# A nanobody interface with phosphopantetheine adenylyltransferase

The target was phosphopantetheine adenylyltransferase from Nostoc punctiforme, an enzyme of coenzyme A biosynthesis. Its site comprised strands, loops and helices bearing charged and hydrophobic residues. All structures were modelled, and every effect on binding was predicted rather than measured.

Target sequence: MIAIYPGSFDPITLGHLDLIQRGSRLFERVIVAVLRNPNKTPLFSVQQRLEQIRLSTQHLPNVEVDSFDGLTVNYAQMRHAQVLLRGLRAVSDFEVELQMAHTNKTLSTQIETVFLATSNEYSFLSSSVVREIARFGGSIDHLVPPHIALDIYQCYNHNSPMLNPISTEAIPPLKNISVEREA

Starting nanobody: DVQLVESGGGLVQPGGSLRLSCAYSGSLFSDVFFDWYRQAPGKERELVAGIGRYGGSSADSTNYADSVKGRFTISRDSAKNTVYLQMNSLKPEDTAVYYCNADAEIGDEEFEYWGQGTQVTVSS

Predicted structure:
């Protein structure tokens, strides 16, 4: 069976990588598919994300990386895939994810959605959390692969000469922000 | 589909107060990261304040631009799916169009939404 793992992956996290590794043991092939969203200003270009994912998964011979537009079920049909692979992180995700699975089944009866429960240590980890922590100067070394951490720090720390991430969108400077935790 | 609707802007005297509201019509409100931005005439859009939850915490984290720290307070009410910006001790330099922004992540897919903006004018 061929599985599609769709997502924005902006950036890929250790939670995503855990799911990809577990999926690669269950399916003959896993296609990690970057969804292009024209209504979102990404941190990284599609090409940057494809390269980041390829570098993170190069040790997995049955993992392929691609990008697509439009409906995920149409892409899965084009790739002759039988499975949409999804992660479940928290109870709040379940209702939305189940509704999406039902909708996709309505659009294509030949494609099944398979859920993997996210490992407990990554149950609150998302790309948005990574970006928010990094945007406010926090460490993300424990949340993403090392190469991706360097790419992200370069985006938010303009004085790092070792990295110059390729991006289609400029990231605003954060010099006017003080980070405070509200109790 | 999903919309952000700002309200509460207007004309106010220096030293006065306003509360902006941003109503979010999407799902999973508590997991969405919200920002307020502003853009003064001839200036670049700048971040004013942000609110969201980090991994595992049930409490919101907030952040503020240095220029508004101590005067502005961002908050939200999950029962009303609404984010607020309480603006106190307003100054003429706070005059701008204020925009609400939402960064929503549903599964591994991301969505960004912007409101239309609400004008705040601080003038004597």
């Amino acid at each position: 069976m061929i599985a599609i793992y769709p997502g924005s992956f902006d950036p890929i996290t250790l939670g995503h990588l855990d799911l990809i590794q577990r999926g690669s043991r269950l399916f003959e092939r896993v296609i990690v598919a970057v969804l292009r969203n024209p209504n979102k200003t990404p941190l990284f270009s599609v090409q940057q994300r494809l390269e980041q994912i390829r570098l993170s998964t190069q040790h997995l011979p049955n993992v392929e990386v691609d990008s697509f537009d439009g409906l995920t079920v149409n892409y899965a049909q084009m790739r002759h895939a039988q499975v949409l692979l999804r992660g479940l992180r928290a109870v709040s995700d379940f209702e939305v994810e189940l509704q999406m699975a039902h909708t996709n089944k309505t659009l294509s009866t030949q494609i099944e959605t398979v859920f993997l429960a996210t490992s407990n240590e990554y149950s609150f980890l998302s790309s948005s959390v990574v970006r928010e922590i990094a945007r406010f100067g926090g460490s993300i070394d424990h949340l993403v692969p090392p190469h991706i951490a360097l790419d992200i720090y370069q985006c938010y720390n303009h004085n790092s000469p070792m990295l110059n991430p390729i991006s289609t969108e400029a990231i605003p400077p954060l010099k006017n922000i003080s980070v405070e935790r509200e109790a | 589909d999903v919309q952000l609707v700002e309200s509460g802007g207007g004309l106010v005297q220096p030293g006065g107060s306003l509360r902006l509201s941003c109503a979010y019509s999407g799902s999973l409100f508590s997991d969405v990261f919200f920002d307020w931005y502003r853009q003064a005439p001839g200036k670049e859009r700048e971040l004013v304040a942000g609110i969201g939850r980090y991994g595992g915490s049930s409490a919101d984290s907030t952040n503020y631009a240095d220029s508004v720290k101590g005067r502005f307070t961002i908050s939200r009410d999950s029962a009303k799916n609404t984010v607020y910006l309480q603006m106190n001790s307003l100054k003429p330099e706070d005059t701008a169009v204020y925009y609400c922004n939402a960064d929503a992540e549903i599964g591994d897919e991301e969505f960004e939404y912007w409101g239309q903006g609400t004008q705040v004018t601080v003038s004597s």

Numbering is sequential along each chain, with no antibody scheme applied. Changes always refer to the binder, and each variant was built on the running best.

## CDR1 and CDR2 at the charged helix

The first variant was D31E+D35F. D31 had hydrogen-bonded to target S92 near D93, while D35 formed a salt bridge with target R135 near E132. Binding was expected to be far weaker than the starting design's. The complex could not be modelled reliably, leaving no contacts to explain the loss.

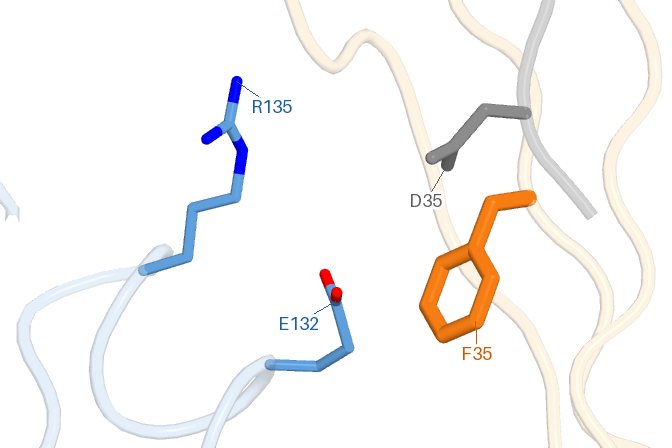
D35F beside target E132 and R135, with the old side chain gray, the new one orange and target residues blue. Each close-up shows one of several predicted models, with close polar atoms joined by dashes; the text goes by what most predictions agree on, which may be fewer bonds.

D35F alone replaced the same partner of target R135. The likely result was a large loss in affinity. Again no dependable binding geometry emerged. This change was sufficient for the loss, perhaps because a bulky, neutral ring could not replace the charge pair.

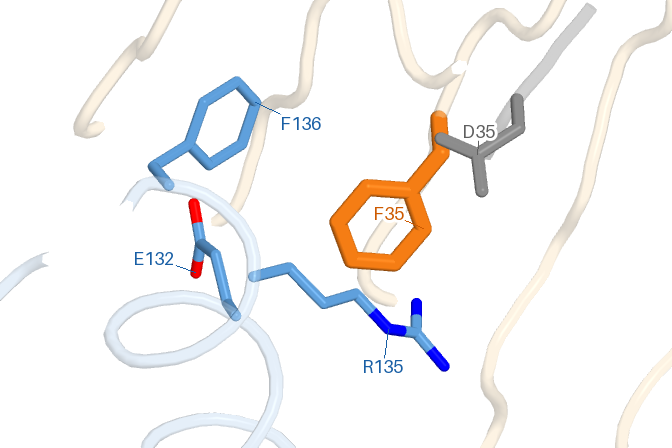
D35F with target E132, R135 and F136.

In F33L+Y54R, the original F33 had rested against target S128, V129 and E132, and Y54 against E132. Introduced into the running best, the pair produced a predicted loss in binding. L33 only grazed target S128, while R54 paired with target E132 but approached the like-charged R135. Lost packing or repulsion could have been responsible.

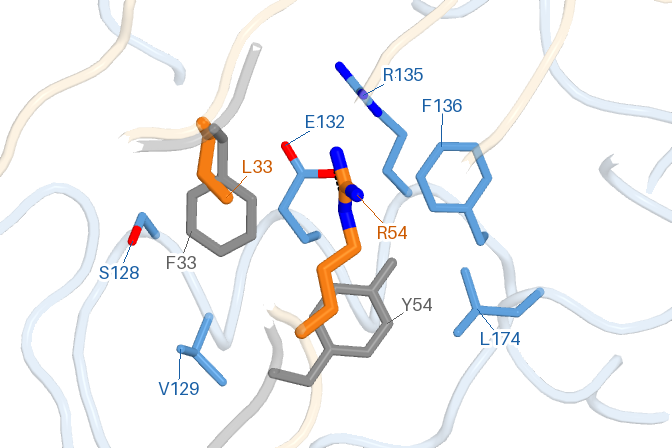
F33L+Y54R with target S128, V129, E132 and R135.

## CDR3 contacts and the interface rim

E109I replaced a CDR3 glutamate lying against target L35. Binding was expected to be on par with the running best's. I109 touched target G7 and L35, and the backbone hydrogen bond of binder G107 moved from target R89 to R86. The charge at 109 therefore seemed dispensable.

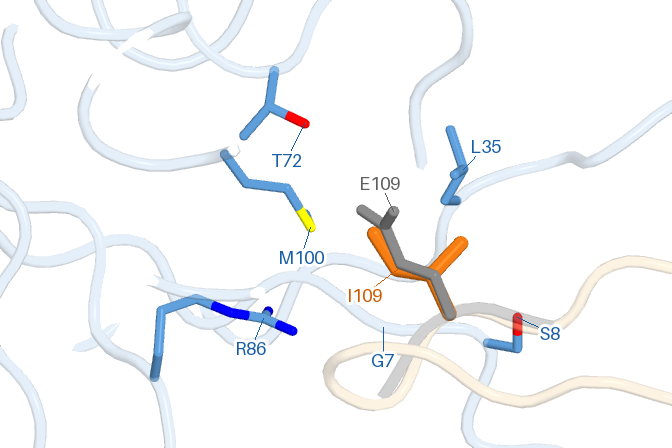
E109I with target G7, L35 and R86.

A59K altered a CDR2 residue with no persistent target contact. The prediction suggested no real difference in affinity. Lysine found no lasting partner either, consistent with a position outside the interface.

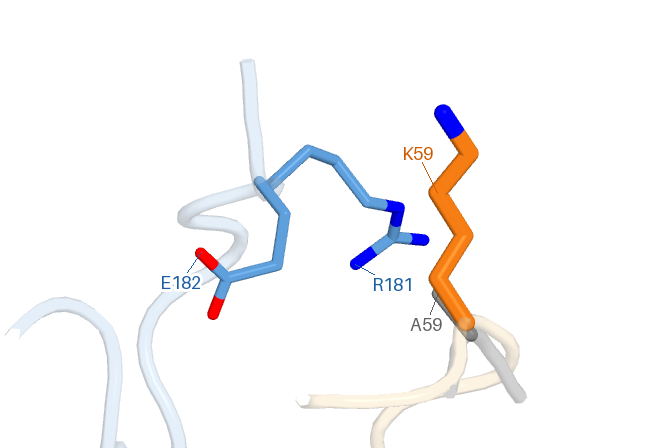
A59K with target R181 and E182.

E105D shortened a CDR3 side chain that hydrogen-bonded to target S126 and S128 and to the backbone of S127 and S128. It produced no net change in computed binding. D105 lost the backbone bonds but kept the others, and a new bond from binder D103 to target S128 may have compensated.

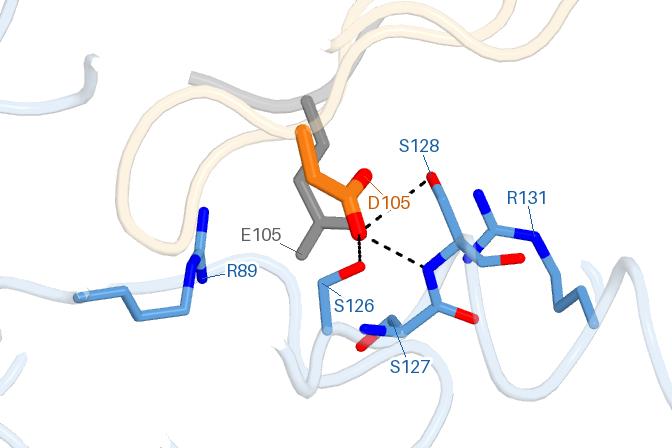
E105D with target S126, S127 and S128.

D31Q+S57R changed the CDR1 partner of target S92 and a CDR2 serine without stable contacts. This variant was expected to bind about as well as the running best. Q31 merely brushed target S92, as R57 did target F124, suggesting that the original hydrogen bond was not essential.

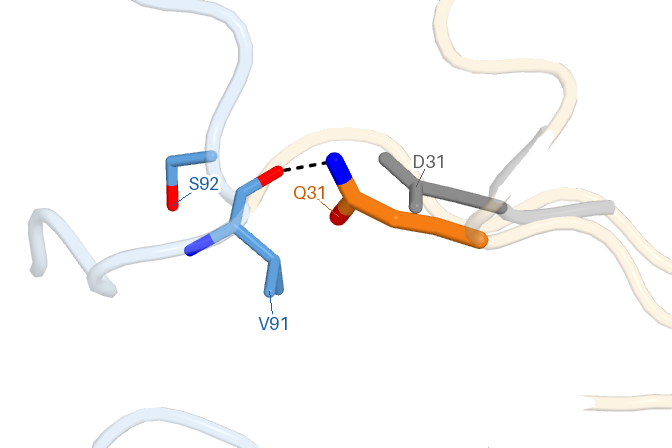
D31Q with target V91 and S92.

## The helix face and the strands

Y54I replaced the CDR2 tyrosine resting on target E132. The probable result was a gain in affinity, and the variant became the running best. The binder shifted and I54 settled against target I133, plausibly a better match for a hydrophobic side chain than glutamate. Binder E110 also moved clear of the like-charged target D10.

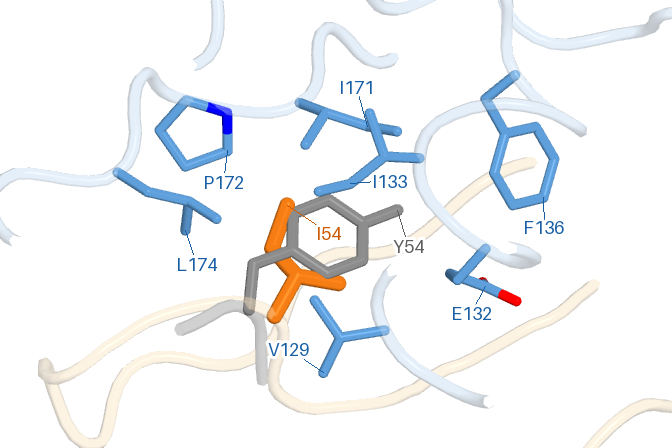
Y54I with target V129, E132, I133 and F136.

I54F+E112Y altered that contact with target I133 and a CDR3 glutamate lying against target K40. Together they left predicted binding essentially unchanged. F54 spread across target V129, E132 and I133, while Y112 skimmed target K40, T41 and R135. Position 54 apparently tolerated either hydrophobic residue, and isoleucine was retained.

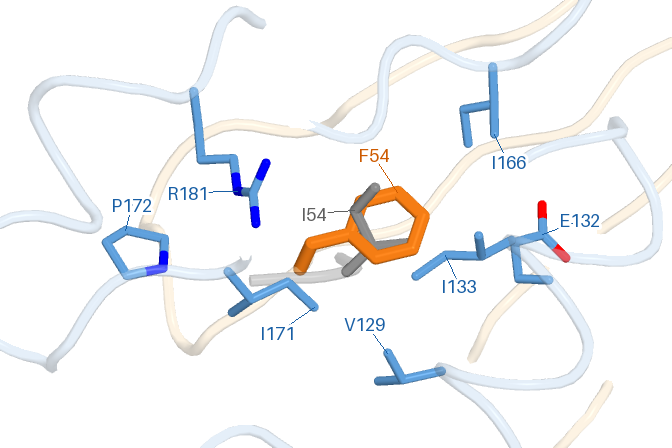
I54F with target V129, E132 and I133.

D103V+F111I changed two CDR3 residues: D103 had formed a salt bridge with target R131, and F111 lightly touched target N37 and K40. Binding was expected to be weaker than the running best's. V103 made only marginal contact with target S128 and R131, and I111 had no regular partner. The missing salt bridge was a plausible cause, although neither change was isolated.

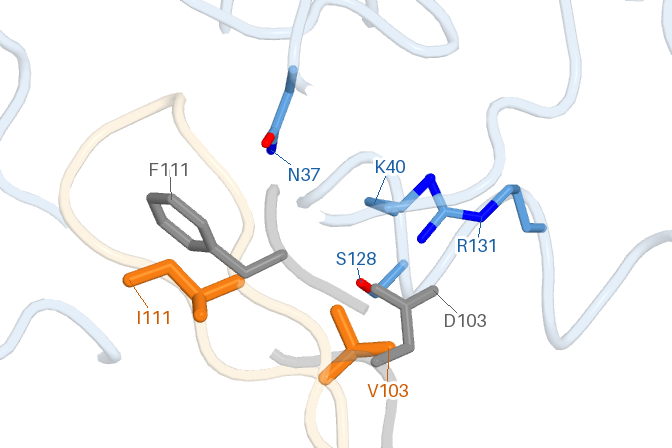
D103V+F111I with target N37, K40, S128 and R131.

F33W+E109D enlarged the ring lying on target S128, V129 and E132, and shortened a glutamate that touched target L35 and by now paired with R86. The prediction pointed to a large loss in affinity. W33 kept only target E132, and D109 only the salt bridge. Lost packing at either position could have accounted for this.

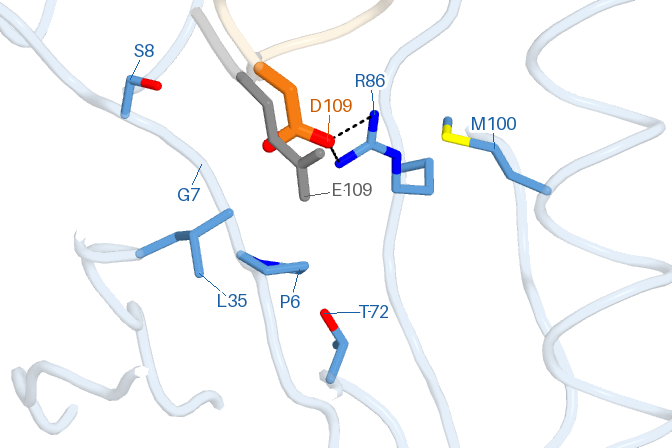
E109D with target G7, L35 and R86.

F29Y+E109I changed a CDR1 phenylalanine lacking stable target contact and the glutamate engaging target L35 and R86. The pair produced a predicted gain in binding, and both changes were carried forward. Y29 reached target V96, and I109 kept target L35. As the binder shifted, its D31 and D103 gained salt bridges to target R89 and R135, respectively. The earlier neutrality of E109I hinted at a role for F29Y, but that comparison involved a different background.

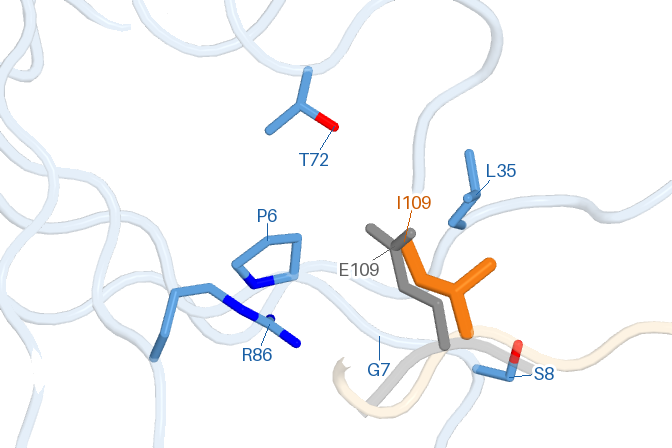
E109I with target G7, S8, L35 and R86.

## Contacts across the helices and loops

In G55R+D103V, the CDR2 glycine had grazed target S123 and F124, while D103 bridged target R131 and R135. The variant was expected to bind more weakly than the running best. R55 paired with target D93 but pressed against the like-charged R89. V103 formed neither salt bridge, and binder E105 lost its bonds to target S128. Poorer charge matching at either changed position may have contributed.

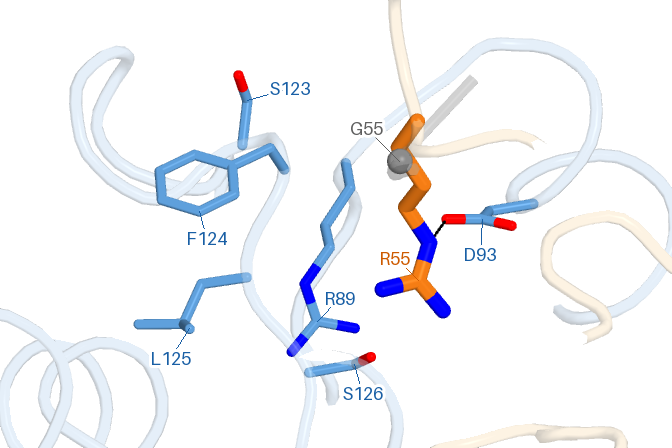
G55R with target R89, D93, S123 and F124.

F34I+I106R replaced a CDR1 residue without lasting target contact and a CDR3 isoleucine nestled against target V96 and M100. A gain in affinity was predicted, making this the running best. I34 still had no stable partner, and R106 only brushed target V96 and Q99. Binder D108 gained contacts with target P6 and T72, but hydrogen bonds to target Y5 and S128 were lost. These contacts did not clearly explain the gain.

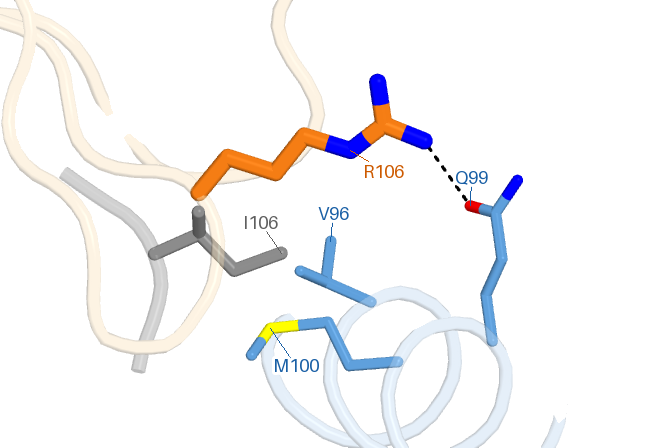
I106R with target V96, Q99 and M100.

Y29K+D103T removed the ring on target V96 and the acid bridging target R131 and R135. Introduced into the running best, it lowered computed binding. K29 paired with target D93 near the like-charged R89, while T103 lay against target K40. The result again suggested a preference for an acid at 103, though the lost tyrosine could also have mattered.

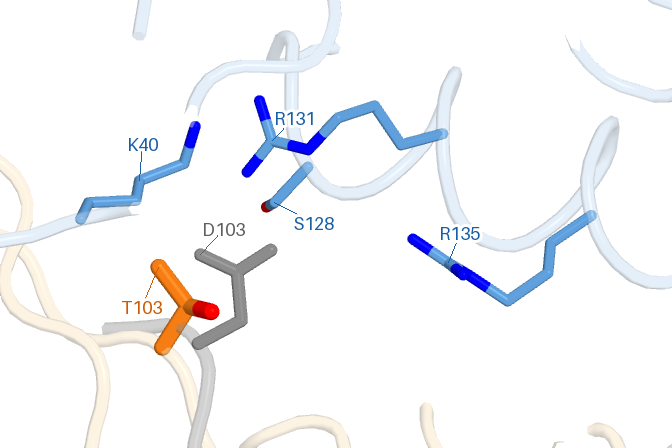
D103T with target K40, R131 and R135.

Y29G+D35L replaced the same tyrosine on target V96 and the CDR1 aspartate paired with target R135. Expected binding fell below the running best's. G29 made no sustained contact, and binder L35 lay against target R135 and F136. This new packing apparently could not make up for the lost ring and salt bridge.

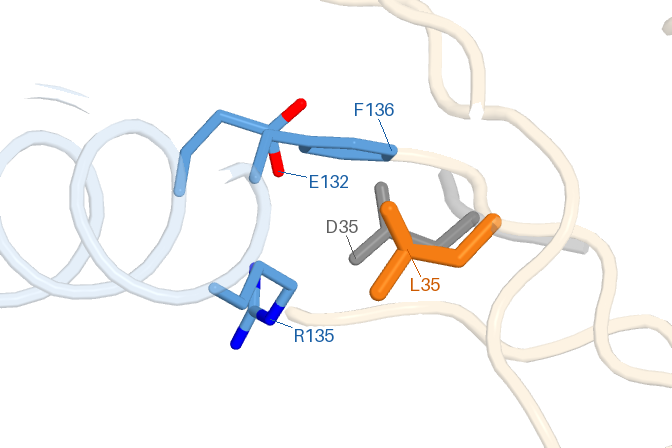
D35L with target E132, R135 and F136.

E110S replaced a CDR3 glutamate that touched target S8, bonded through its backbone to N37 and formed salt bridges with K40 and R131, but lay near the acidic D10. The likely outcome was a gain in affinity, and the change was kept. S110 hydrogen-bonded to target R131, stayed against K40 and made backbone bonds to S8 and N37. Binder E105 gained a salt bridge to target R131. Serine may thus have relieved repulsion while another acid took over the charge pairing.

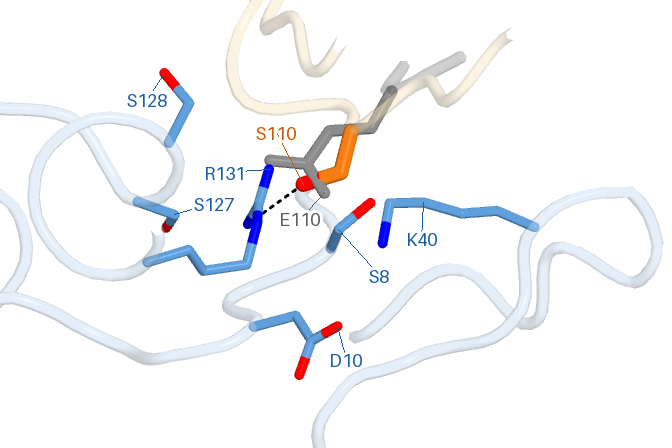
E110S with target S8, D10, K40 and R131.

## The interface as a whole

The overall best design carried F29Y+F34I+Y54I+I106R+E109I+E110S. Its interface was modelled with confidence, and it was predicted to bind far better than the starting nanobody.

Final sequence: DVQLVESGGGLVQPGGSLRLSCAYSGSLYSDVFIDWYRQAPGKERELVAGIGRIGGSSADSTNYADSVKGRFTISRDSAKNTVYLQMNSLKPEDTAVYYCNADAERGDISFEYWGQGTQVTVSS

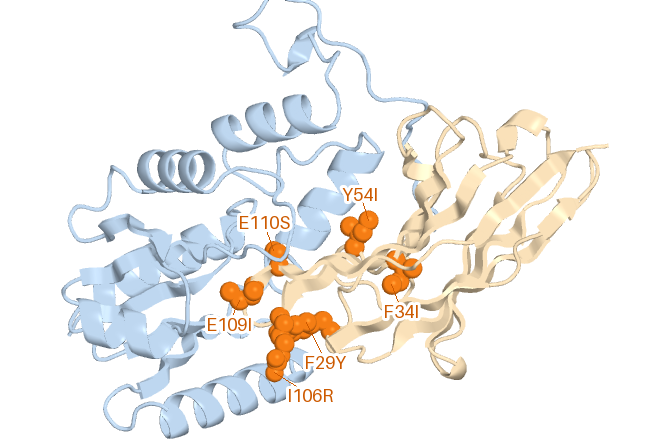
The final complex, with the target pale blue, the binder pale orange and side chains differing from the start as orange spheres.

The predictions favored aspartates at binder positions 35 and 103, facing the target helix bearing R131 and R135. Every variant removing either fared worse, although only D35F was tested alone. Acid was not favored everywhere: position 110, near target D10, did better with a small, neutral hydrogen-bonding residue. Binder G107 and D108, never varied, tied CDR3 to target S8, H16 and R86, while position 105 accepted either acid.

For packing, the models favored phenylalanine at 33 against target V129, a hydrophobic residue at 54 against target I133, and a side chain at 109 able to contact target L35. Binder Y29, I34 and R106 arrived in paired changes, so their individual value remained uncertain. The predictions argued against neutralizing positions 35 or 103 and, more tentatively, against resizing F33, shortening 109 to aspartate, or placing positive side chains beside target R89 or R135.